Editing an antibody against a Eubacteriales response regulator

The target is a response regulator from Eubacteriales, possibly a single domain of it.

Target sequence: MNILVIDNDPAELERLTACLQEKGADVKVTAFTDPLLAVKYGYNNPVDVVYAKTDMRGLGGEDVARLLRNIHPDIRIELQDT

Starting antibody Fv, numbered sequentially along each chain: VH: QVQLVQSGAEVKKPGASVKVSCKASGYTFTSYYMHWVRQAPGQGLEYMGWIDPKDGDSNYAQKFQGRVTMTRDTSISTVYMEVRRLRSDDTAVYYCATDYEFGGVWGQGTLVTVSS VL: DIVMTQSPSSLSASVGDRVTITCRASQNISIFLHWYQHEPGKAPKLLIYAAKLLKGGVTSRFSGSGSGTDFTLTISTLQPEDFATYYCLQSLRDLWTFGGGTKVDIK

In silico complex, binder last:
């Protein structure tokens, strides 16, 4: 399972990454603080689930979700508030 | 403050080589590609290639394959770009640019003049 | 390779004019289109990234539109400092491609 995690805050990103890696066998987590680079990654790599902060500098989580669904139609999107 | 500082201007003869340095500061050097771009007098911006500072992997635009080599030294957060077998049409200002901040951080440019 | 076709190659304008510059990609590049301002002797300056997003510290006189293959940079009210050459850049591929540039000269 390929999981993409996106949050401008490096500390929150690290915490969520660690949490997700503990919950699944065969889970690969790829993390970005920069949502534009994350979408580019998704353009070139398999992604099954995205955890993205709703409010982010540049592209917000809903923009990320829209762009990634164009590339991965069956992607699961988990928007994170705070 | 995020900054890319390049080495100084160079004057070369045809057939020589030039190596331009680009020192990064203010961001995580190994997390972002470094790109090289040049501009010859009276011409537009011309893309040369990229290096991944994490592992030194690189790729070059077709025009530069076989003549350009990019390397890095992570201990001093510096990339190097070398052009071999220089020709007069390699006279240009050479820029480094990082993927950090969406390609918004560029070096000041390095003038390389190739003349007989 | 993704070819970026920029037009016009040059234009003359007066202070206060509205200026529109276009860029067309040879294939769909989604939002991975960026606009730079370049003056001789200076580094290129990022104005707009991801087609529409204004870089921090850049005047709101600059705006971008488009997605996919057709993109536009607009300067709403041209100022003396805006006389420069403008470039579009695709970054969908790691090997970047620039447009040919648009020189904006004083009329």

All structures and binding effects described here are computed predictions, not measurements.

The first design makes light Phe32→Trp in CDR-L1, where the phenyl ring rests against target Leu36, Val39 and Lys40. Predicted binding drops relative to the reference, the best design so far, which here is the starting antibody. The variant has no reliable placement on the target, so its contacts cannot be read. The larger indole may overfill a space that suits phenylalanine.

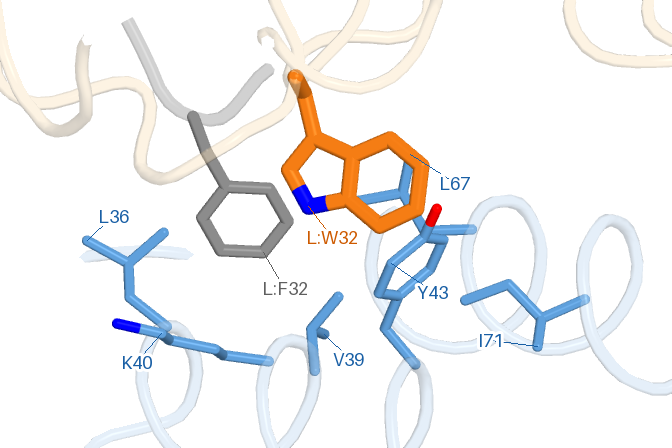
Light Phe32→Trp near target Leu36, Val39, Lys40 and Tyr43, with the old side chain gray, the new one orange and target residues blue. Throughout, dashed lines are the polar contacts of just the one model drawn; a bond that most other predictions lack is treated as absent in the text.

Next door, light Ile31→Leu alters a residue lying against target Leu36, Leu59 and Leu67. This is likely a poorer binder than the reference, and its position is again uncertain. Both side chains are equally large and similarly greasy, which suggests that this leucine patch is sensitive to where the side chain branches.

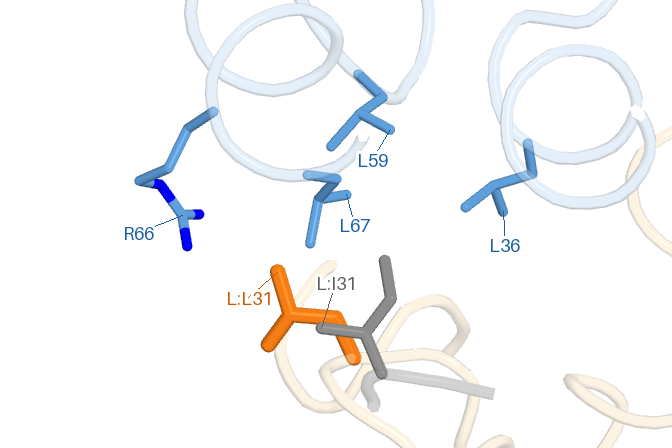
Light Ile31→Leu beside target Leu36, Leu59, Arg66 and Leu67.

Light Ser91→Arg changes a CDR-L3 residue whose backbone hydrogen-bonds to target Lys40. The modelled interaction loses a great deal of strength, and no trustworthy arrangement emerges. Arginine has the same backbone groups, but its bulk may distort the loop, and its positive charge may be unwelcome near a lysine.

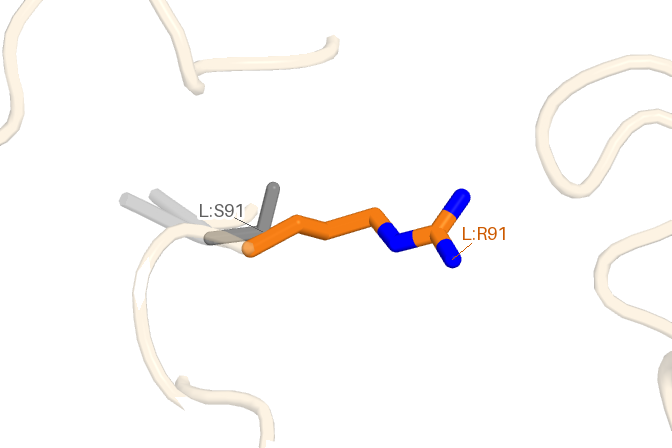
Light Ser91→Arg, with no target residue close enough to be drawn.

One design combines heavy Tyr32→Ser, light Phe32→Trp and light Ser91→Tyr. The old residues respectively lean on target Leu37, cover Leu36, Val39 and Lys40, and hydrogen-bond to Lys40. With these edits, engagement will likely be severely impaired. The complex is too uncertain to interpret. The tryptophan is unfavorable alone, but the effects of the other two edits cannot be separated.

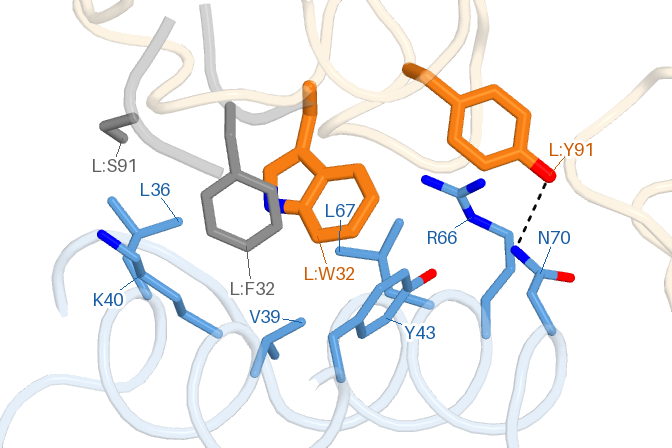
Light Phe32→Trp and Ser91→Tyr near target Leu36, Val39, Lys40 and Tyr43.

In CDR-L2, light Leu53→Thr shortens a side chain that sits against target Gly58. The change is predicted to be roughly affinity-neutral, and the reference stays. Threonine makes no lasting contact, while heavy Glu101 gains a salt bridge to target Arg57 and heavy Phe102 settles against Arg57 and Gly58. These gains may offset the loss.

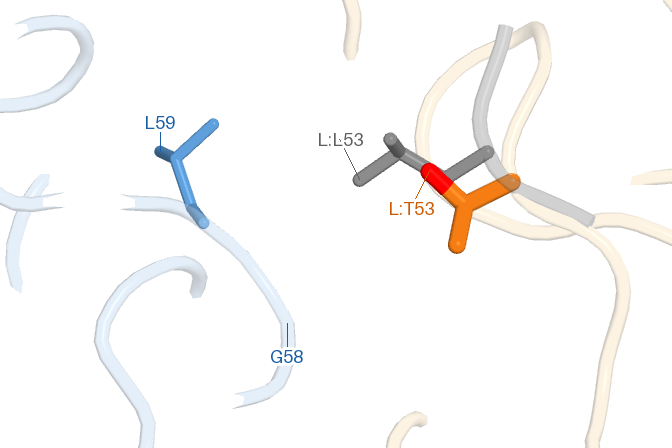
Light Leu53→Thr beside target Gly58 and Leu59.

Heavy Tyr33→Asp replaces a CDR-H1 residue with no stable hold on the target. Predicted binding rises, and this design becomes the reference. The aspartate makes no stable contact either, so the contacts do not explain the gain. An indirect effect on loop shape or charge is possible.

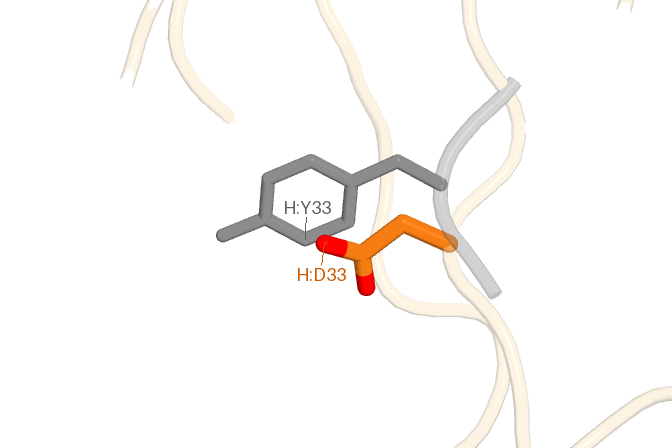
Heavy Tyr33→Asp, with no target residue close enough to be drawn.

With Asp33 carried forward, the next design adds heavy Tyr100→Ala and Phe102→Asn in CDR-H3, and light Leu95→Pro in CDR-L3. Of the old residues, only Phe102 holds the target consistently, at Leu36. The result is likely a better binder, and all three edits enter the reference. Ala100 and Pro95 form no persistent contact, Asn102 grazes target Asp34, and light Arg93 gains a hydrogen bond to target Asn44. The loops may sit more favorably, though this comparison cannot credit any single edit.

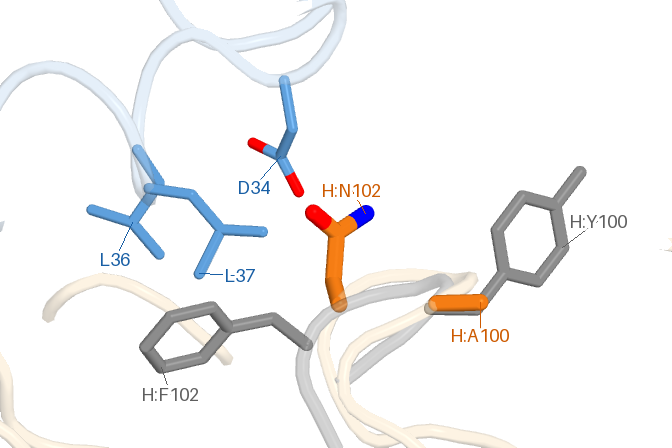
Heavy Phe102→Asn and Tyr100→Ala near target Asp34, Leu36 and Leu37.

Heavy Asp99→Val edits a CDR-H3 residue that now rests on target Leu37. The computed interaction loses strength against the reference. Valine only brushes Asp34 and Leu37 of the target. A hydrophobic residue might seem a natural partner for leucine, but aspartate's shape or polarity apparently positions this loop better.

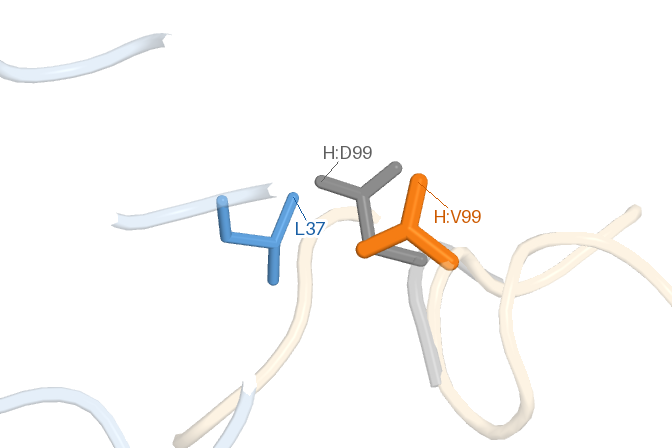
Heavy Asp99→Val beside target Leu37.

Light Ser30→Gly removes a CDR-L1 side chain from a residue that both hydrogen-bonds to target Tyr43 and lies against it. Engagement will likely be greatly impaired. Glycine keeps only a faint contact with Tyr43, and heavy Asp99 comes away from Leu37. Losing the hydrogen bond and adding backbone flexibility may together unsettle the interface.

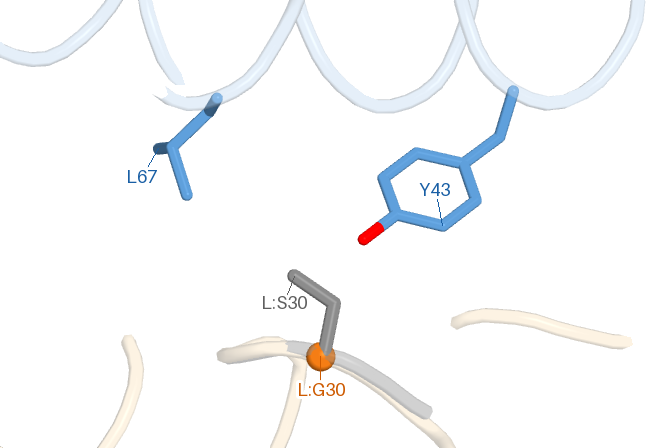
Light Ser30→Gly near target Tyr43 and Leu67.

Light His34→Lys changes a CDR-L1 residue in marginal contact with target Leu36. It is predicted to be strongly affinity-reducing. Lysine finds no stable target partner. Light Tyr49 gains contact with Leu36, but light Ile31 loses it, and light Leu53 loses its contact with Leu59. The histidine probably supports neighboring residues in a way that a long, charged side chain cannot.

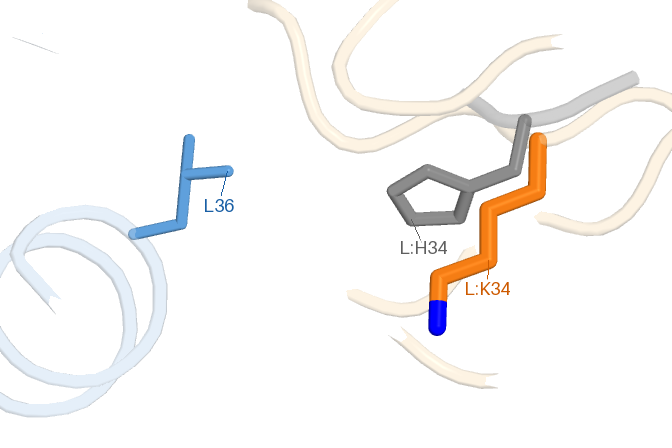
Light His34→Lys near target Leu36.

Another design joins heavy Asp99→Gly, heavy Asn102→Tyr and light Ser30→Ala. In the reference, these positions respectively rest on target Leu37, graze Asp34, and contact Tyr43 with a hydrogen bond. Modelled binding drops sharply. Gly99 loses its hold, Ala30 touches Tyr43 without the hydrogen bond, and both Tyr102 and light Tyr49 meet Leu36. Meanwhile heavy Tyr32 leaves Leu37, light Ile31 leaves Leu36 and light Leu53 leaves Leu59. The new aromatic contacts seem not to repay these losses, although no edit can be blamed individually.

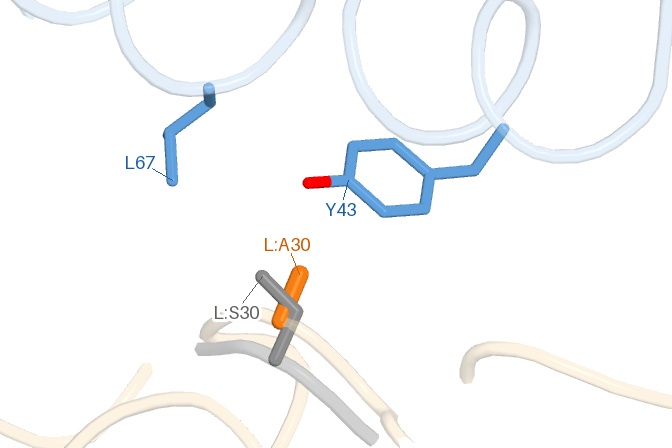
Light Ser30→Ala near target Tyr43 and Leu67.

Heavy Asp99→Lys reverses the charge of the residue lying on target Leu37. This is likely a far poorer binder than the reference. Lysine makes no lasting contact, and heavy Tyr32 also loses Leu37. As with valine, the replacement may disturb how the heavy loops meet the target, perhaps more so because of its length and charge.

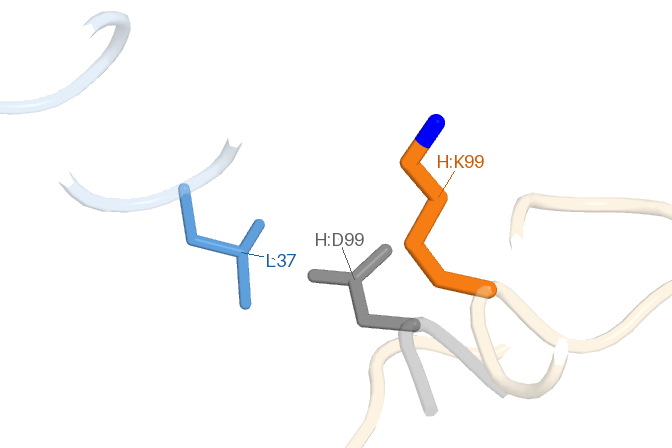
Heavy Asp99→Lys beside target Leu37.

Heavy Asp99→Glu comes together with light Ile31→Arg and Arg93→Lys. The old residues respectively touch target Leu37, cover Leu36, Leu59 and Leu67, and hydrogen-bond to Asn44. The predicted interaction loses much of its strength. Glu99 merely skims Asp34, Leu37 and Lys40, while Lys93 keeps the bond to Asn44. Arg31 retains only Leu67 and brings its positive charge near target Arg66. Repulsion and lost hydrophobic contact are plausible causes, but the edits are not isolated.

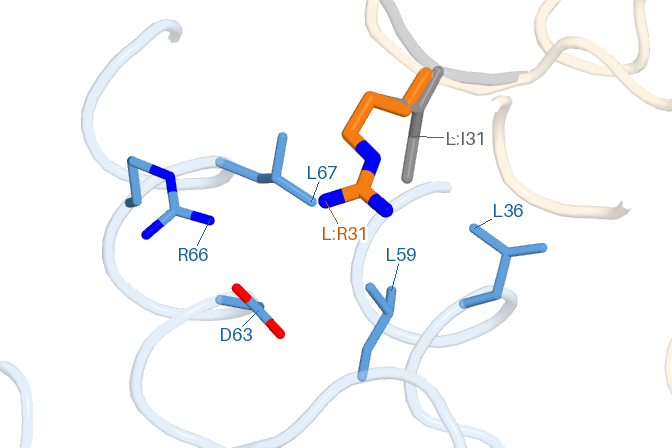
Light Ile31→Arg among target Leu36, Leu59, Asp63, Arg66 and Leu67.

Light Arg93→Trp replaces the CDR-L3 residue that hydrogen-bonds to target Asn44. Engagement will likely be enhanced, and this design becomes the reference. Tryptophan gives up that bond and lies against target Tyr43, which light Ser30 no longer presses on. Heavy Asn102 also gains a hydrogen bond to target Asp34. A broad aromatic surface against the tyrosine is probably worth more than the polar contact it replaces.

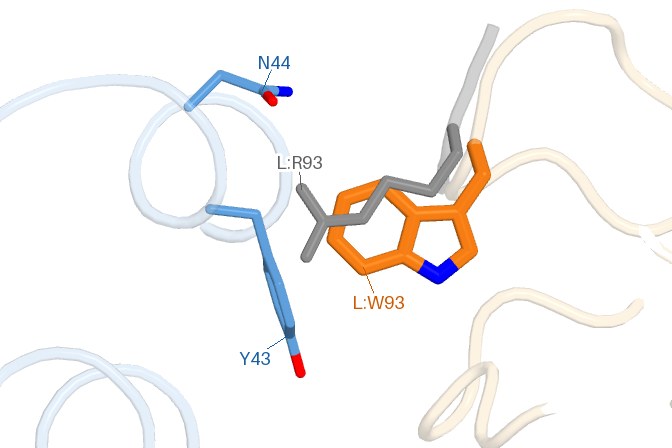
Light Arg93→Trp beside target Tyr43 and Asn44.

Heavy Asn102→Phe restores the starting residue where asparagine now hydrogen-bonds to target Asp34. The change is predicted to reduce affinity, so the reference stays. Phenylalanine touches Asp34 but cannot donate a side-chain hydrogen bond to it. Made alone, this edit suggests that a small polar residue suits the position better than a ring in this background.

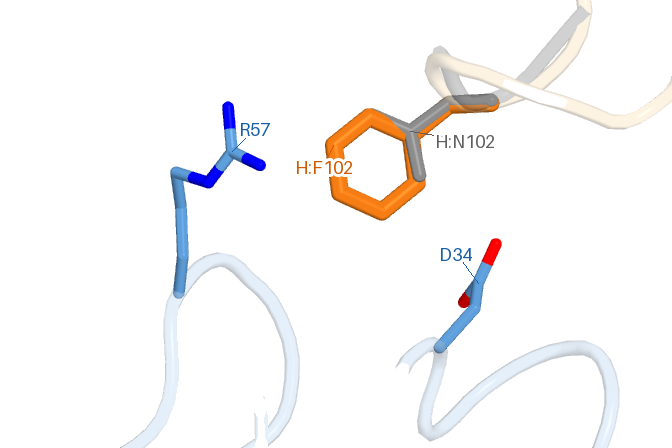
Heavy Asn102→Phe near target Asp34 and Arg57.

The best design overall carries heavy Tyr33→Asp, Tyr100→Ala and Phe102→Asn, with light Arg93→Trp and Leu95→Pro. It is predicted to bind far better than the start, and its interface is modelled with confidence.

Final sequence: VH: QVQLVQSGAEVKKPGASVKVSCKASGYTFTSYDMHWVRQAPGQGLEYMGWIDPKDGDSNYAQKFQGRVTMTRDTSISTVYMEVRRLRSDDTAVYYCATDAENGGVWGQGTLVTVSS VL: DIVMTQSPSSLSASVGDRVTITCRASQNISIFLHWYQHEPGKAPKLLIYAAKLLKGGVTSRFSGSGSGTDFTLTISTLQPEDFATYYCLQSLWDPWTFGGGTKVDIK

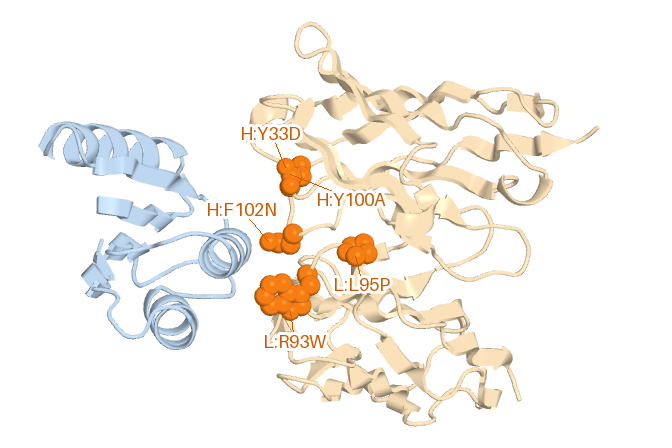
The whole final complex, with the target pale blue, the binder pale orange and side chains that differ from the start as orange spheres.

The predictions favor close-fitting hydrophobic cover for the target's helical surface around Leu36. Light Ile31 spans Leu36, Leu59 and Leu67, light Phe32 covers Leu36, Val39 and Lys40, and light Ala50 also meets Leu36. Target Tyr43 favors an aromatic partner at light 93, alongside light Leu92. Light Leu53 reaches Gly58 and Leu59, though threonine is tolerated there in the starting background.

Around this patch, the predictions favor compact polar residues: light Ser91 with its backbone bond to Lys40, heavy Asn102 bonded to Asp34, and heavy Asp99 against Leu37. Heavy Tyr32 adds contact with Leu37 and a hydrogen bond to Thr33. Light Ser30, light His34 and heavy Asp33 are also preferred, despite having no firm target contact in the final model. Heavy Ala100 and light Pro95 are supported only as part of a combination.

The predictions argue against reshaping light Ile31, enlarging light Phe32, trimming light Ser30 or replacing heavy Asp99. They also disfavor long, positively charged side chains at light 34, light 91 and heavy 99, and probably at light 31, next to target Arg66.